Student: The target is a Streptococcus protein listed as cingulin, possibly a single domain of it. Its sequence is: MEENKLLSDEKNLTEQVIEIQKRLKENKTSLEEIQQLSKEGQGFFQETLALLQGSSEGHIFQGFYDELVSLDKKLKGDIEREYDELQSEYRFVSSRVDEMASQKRRLEEEKNGR

The starting design, a three-helix minibinder, is: GEMEPVRKRLEGESPKVVFIADLAETVKFFRSRAEELQKLIDKSSGGYAEILKAYKKVIEEAADATAELKAEAEQ

Predicted structure:
Amino acid sequence: MEENKLLSDEKNLTEQVIEIQKRLKENKTSLEEIQQLSKEGQGFFQETLALLQGSSEGHIFQGFYDELVSLDKKLKGDIEREYDELQSEYRFVSSRVDEMASQKRRLEEEKNGR
Amino acid sequence: GEMEPVRKRLEGESPKVVFIADLAETVKFFRSRAEELQKLIDKSSGGYAEILKAYKKVIEEAADATAELKAEAEQ
């Protein structure tokens, strides 16, 4: 592999690693925020349902609560799948960067009188 | 949470007055959560954003229903 192509490929892969790390951090932060809001919201809905127990209004709010629980499951599932995909991509690209860095060191040693 | 301080201030009041105060705090909570959900929507895209929008809509419907119930209880 030509040295210029190796350096260009390493730079491109390194930029990909940095972008994936940024997306992983953003994804994790969003998940944590959603999990906290969901926990607080479900707790408050349960208090509201207790306030309305046995009324026709309670039936309406039970419907809202059931829909929120369903949406929470969908959201958590989608975010967790994306996190897993990003982690897999990160591991793959990172190992390619490490391999290219090792090749670059061997090439440098050969040029310096090996 | 936010309901407990209101109930303390209303100790000795009629059950109707306490109920109306609890509904008022519930409206405030749901509307505050809708605002926080909007911030998450603004950071999101694609399918995640669509689910968050559906979540926010349900919260807003709950807030509106609570406000209507409060208005009825005040009559």

What is the site like?

Tutor: It is helical, with hydrophobic target residues such as L37, F44, F45, L51, F61, F64 and L75 bordered by acidic ones such as E33, E57, D72 and D78. Every structure and binding verdict here comes from prediction, not measurement.

Student: With the start as our working design, what does L52Q do?

Tutor: It is predicted to bind worse. Binder L52 rests against target I34 and L75, which probably suit leucine better than a polar amide. The mutant has no reliable pose.

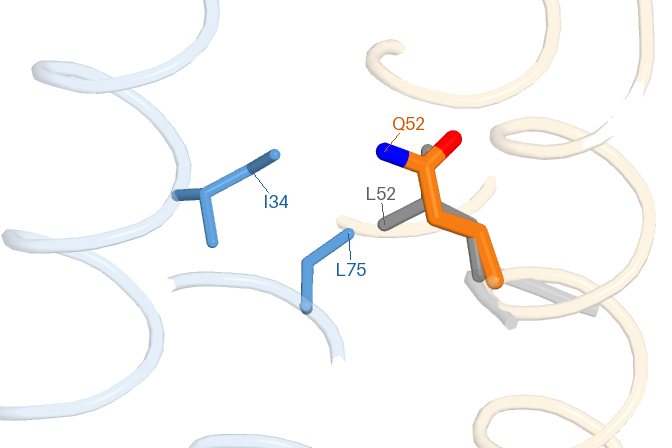
L52Q is overlaid on the earlier pose by target I34 and L75, with the old side chain gray, the new orange and target residues blue. Each close-up shows one of several predicted models, with close polar atoms joined by dashes; the text goes by what most predictions agree on, which may be fewer bonds.

Student: What about M3A+R33V?

Tutor: Predicted affinity falls. Binder M3 touches target F44, while binder R33 lies against L37 and forms a salt bridge with E40. Neither shorter replacement keeps a steady contact, so either loss could matter.

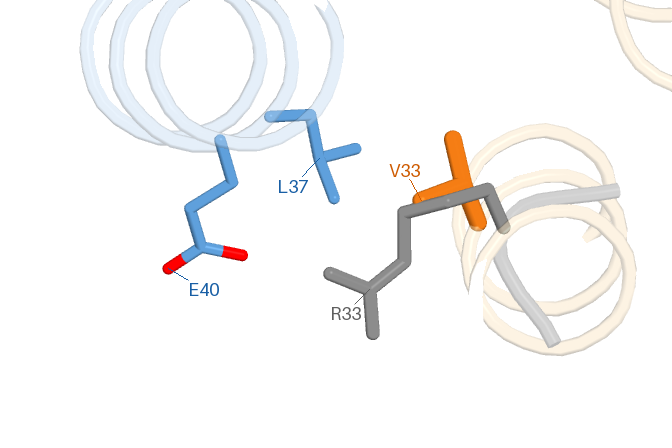
R33V is shown with target L37 and E40.

Student: And M3F?

Tutor: It comes out far behind in the prediction. A rigid ring may fit against target F44 less easily than flexible methionine, though the mutant cannot be placed with confidence.

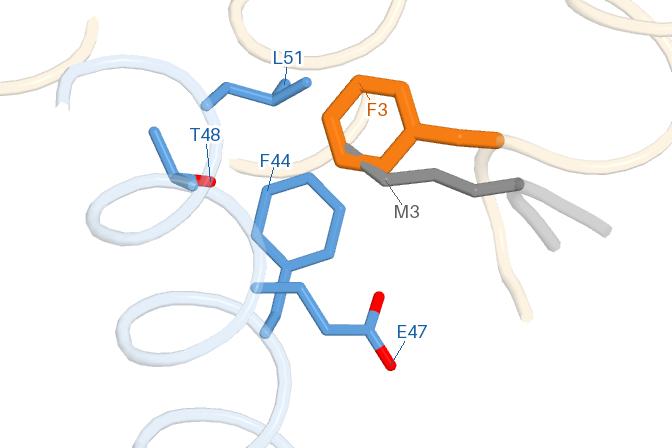
M3F is shown with target F44, E47, T48 and L51.

Student: How does L69R fare?

Tutor: It is predicted to be strongly deleterious. Binder L69 touches target E57, where arginine might seem a natural partner. No dependable pose emerges, and that contact does not explain the result.

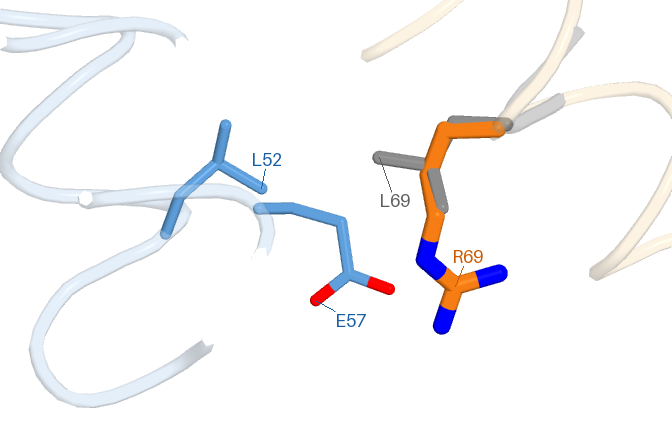
L69R is overlaid on the earlier pose by target L52 and E57.

Student: What happens with F29V+A54R?

Tutor: Predicted affinity falls steeply. Binder F29 covers target G41 and F44, and binder A54 meets L71. Valine may cover too little, or arginine may crowd the leucine, but the new pose is uncertain.

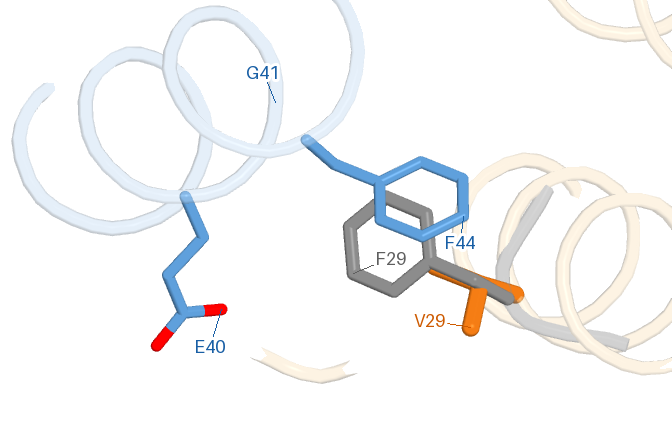
F29V is shown with target E40, G41 and F44.

Student: And F30E?

Tutor: This mutant is predicted to bind worse. Binder F30 leans on target F45, whereas glutamate finds no stable partner, and binder T26 loses target F44. A charge probably suits this aromatic patch poorly.

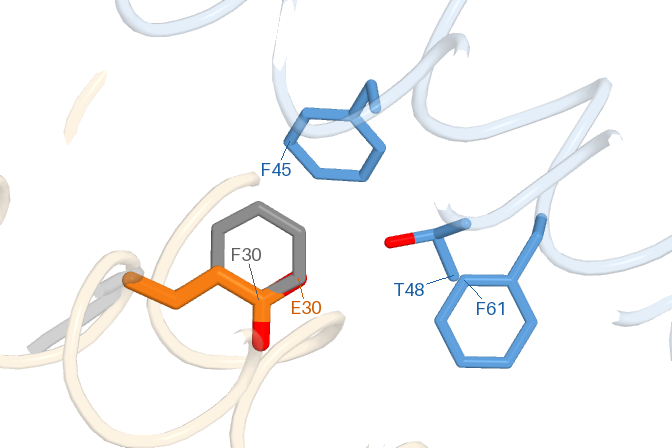
F30E is shown with target F45, T48 and F61.

Student: What does F29W+V58R do?

Tutor: It comes out behind in the prediction. Tryptophan keeps target F44 but loses G41, and arginine trades valine's contacts with target F64, E67 and L68 for L71. Binder Y55 gains a hydrogen bond to target D72, apparently too little compensation.

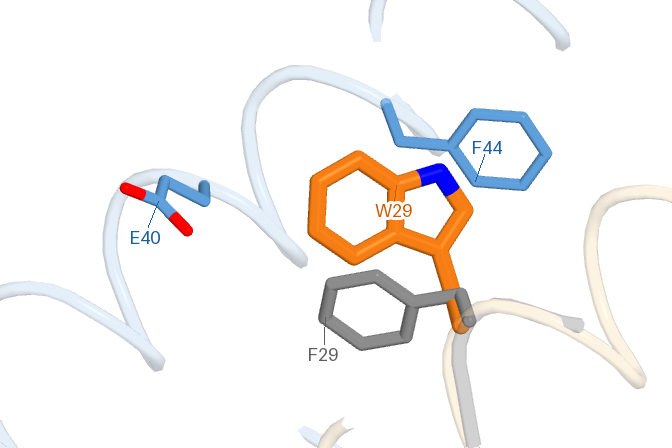
F29W is shown by target E40 and F44, with the old binder overlaid on the new pose.

Student: What about Y55F?

Tutor: It is predicted to bind much worse. Binder Y55 sits against target L68, L71 and D72. Only a hydroxyl is removed, and without a trustworthy mutant pose, the size of the drop is unexplained.

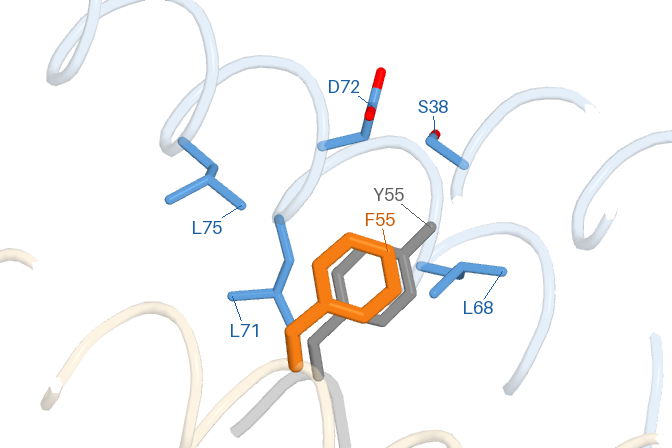
Y55F is shown with target S38, L68, L71, D72 and L75.

Student: And I51M+E61L?

Tutor: The pair is predicted to be highly deleterious. Binder I51 touches target K74 and L75, and binder E61 touches F64. The new contacts are uncertain, and neither substitution can be singled out.

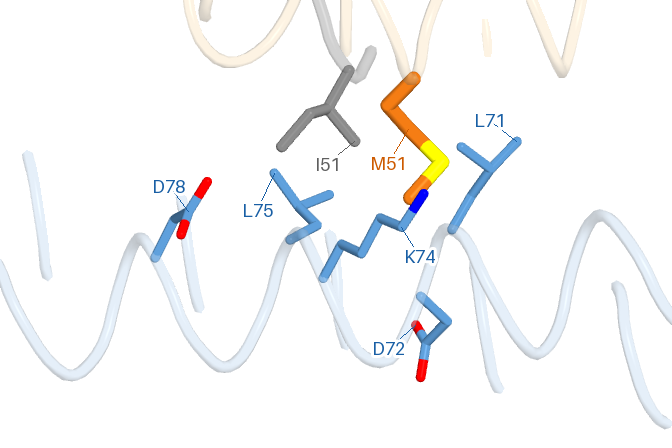
I51M is overlaid on the earlier pose near target L71, K74 and L75.

Student: How does T26A+Y48T compare?

Tutor: It is predicted to bind better and becomes the working design. Binder A26 keeps target F44 but gives up target T48. The binder's new T48 touches target I79 as tyrosine does, adding side-chain and backbone hydrogen bonds to D78, while binder I51 gains L71. Those bonds may help, but the substitutions are not tested separately.

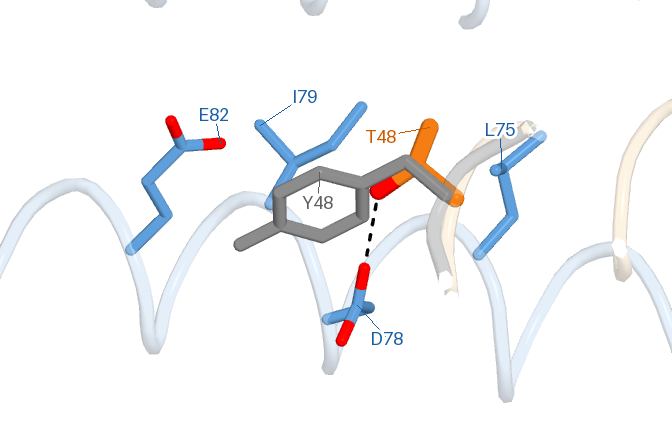
Y48T is shown with target L75, D78, I79 and E82.

Student: What does D22L do on that background?

Tutor: Predicted affinity rises sharply, and the substitution joins the working design. Aspartate touches only target L51, whereas leucine reaches target T48, L51, L52 and F61. Replacing a charge in this largely nonpolar patch probably makes burial easier. The binder also shifts: its R7 gains target L51, and its K43 loses a salt bridge with E33.

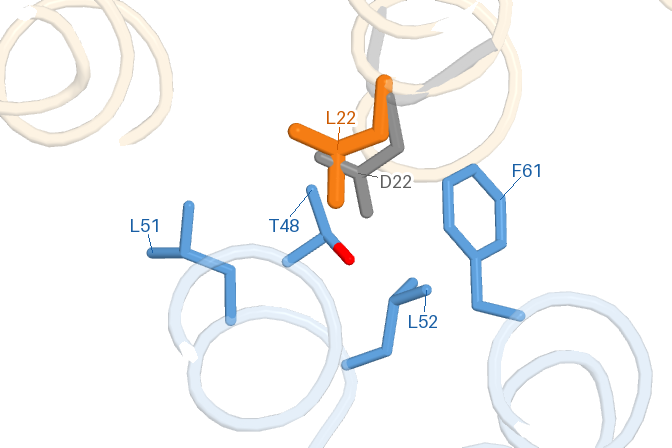
D22L is shown by target T48, L51, L52 and F61, with the old binder overlaid on the new pose.

Student: And Y55A?

Tutor: It is predicted to be neutral, so the working design keeps tyrosine. Binder Y55 now touches target L71 and L75 and hydrogen-bonds to D72. Alanine retains only L75, while binder L40 gains target S30. The ring and hydroxyl seem dispensable here, despite the Y55F result on the starting design.

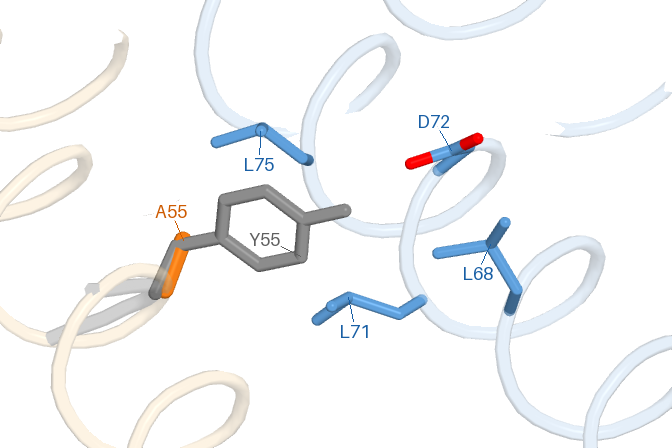
Y55A is shown with target L68, L71, D72 and L75.

Student: What about F19V+F30Y?

Tutor: It is predicted to bind far worse. Valine loses binder F19's contacts with target E57, I60 and F61. Binder Y30 keeps target F45, adding F44 and a hydrogen bond to target T48, and the pose moves. Either the missing ring or the added hydroxyl could be responsible.

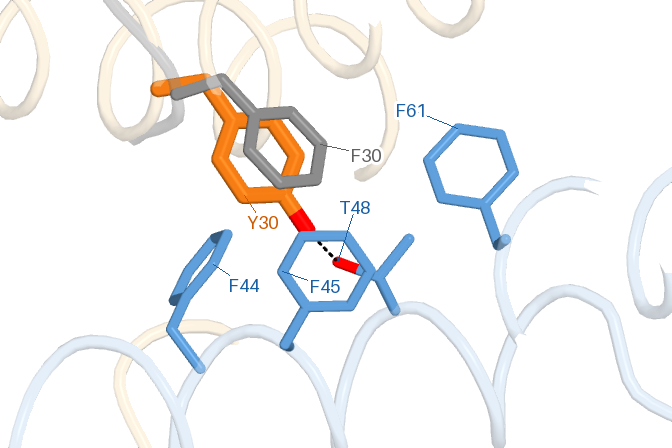
F30Y is shown by target F44, F45, T48 and F61, with the old binder overlaid on the new pose.

Student: How does E36R+T66S fare?

Tutor: Predicted affinity falls a long way. Binder position 36 exchanges packing against target L37 for a salt bridge with E40, while position 66 leaves target F64 and only grazes F61. The binder shifts, and lost packing may outweigh the new charge pair.

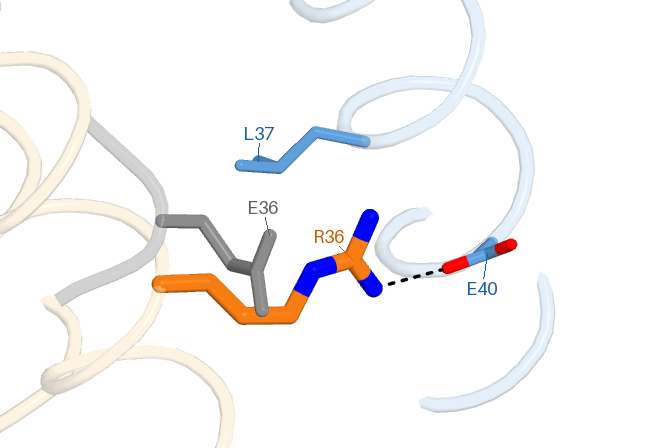
E36R is shown with target L37 and E40.

Student: And the binder substitution T48Q?

Tutor: It comes out well behind in the prediction. In the working design's pose, threonine touches and hydrogen-bonds to target N27. Glutamine instead bonds to target D78 and E82 and touches L75 and I79. The binder moves and its F19 loses target E57 and I60, so local gains may carry a distant cost.

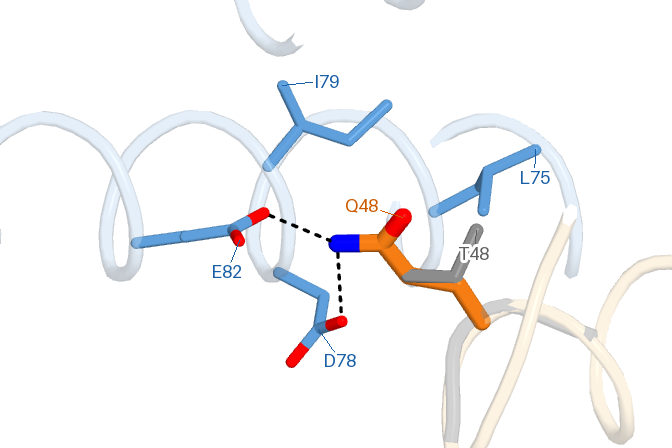
T48Q is shown by target L75, D78, I79 and E82, with the old binder overlaid on the new pose.

Student: What happens with F19N+L40H?

Tutor: This mutant is predicted to bind much worse. Asparagine gives up target E57, I60 and F61 and merely brushes L51. Histidine keeps target E33 and adds L37, but in the altered pose binder L22 loses target T48 and L52. Removing F19 is again a plausible, unisolated cause.

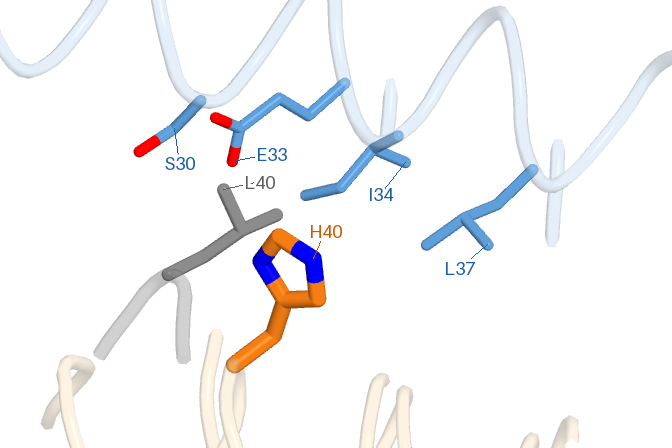
L40H is shown with target S30, E33, I34 and L37.

Student: And L22E?

Tutor: It is predicted to be strongly deleterious. Glutamate keeps target L51 but loses T48, L52 and F61 as the binder shifts. It resembles the original aspartate, suggesting that this patch disfavors acidic side chains.

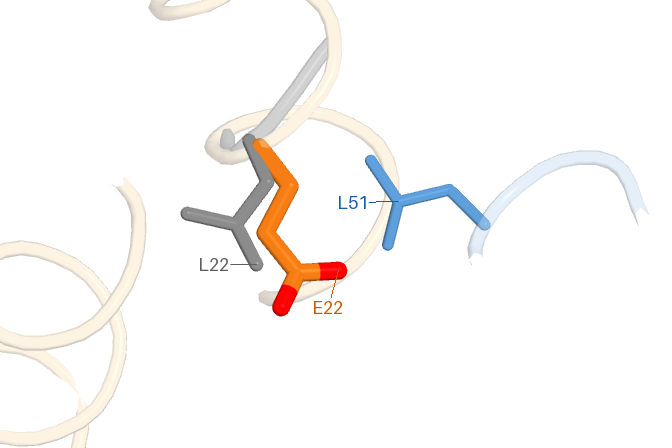
L22E is shown by target L51, with the old binder overlaid on the new pose.

Student: Which design is best overall?

Tutor: The one carrying D22L+T26A+Y48T, which has a confidently modelled interface and is predicted to bind far better than the start: GEMEPVRKRLEGESPKVVFIALLAEAVKFFRSRAEELQKLIDKSSGGTAEILKAYKKVIEEAADATAELKAEAEQ

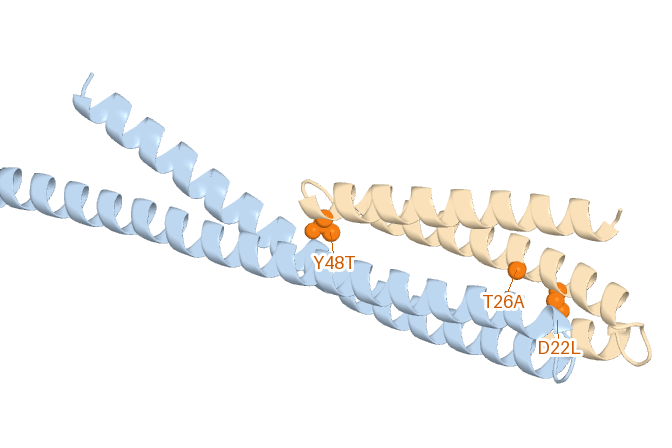
The final complex shows the target in pale blue, the binder in pale orange and side chains differing from the start as orange spheres.

Student: So what does this target want from a binder?

Tutor: Most clearly, the predictions favor a hydrophobic leucine at binder position 22, against target T48, L51, L52 and F61. Around it, they favor keeping the binder's aromatic rings: F19 against target I60 and F61, F29 against F44 and F45, and F30 against F45. The evidence for F19 and F29 comes only from paired substitutions.

They also favor small, polar threonine over glutamine at binder position 48 and, judging from the starting design, methionine at 3 and leucine at 52 and 69. Position 55 tolerates alanine in the final background.

The predictions argue against acidic side chains at binder positions 22 and 30, and against gaining a hydrogen bond or salt bridge at the expense of the central hydrophobic packing.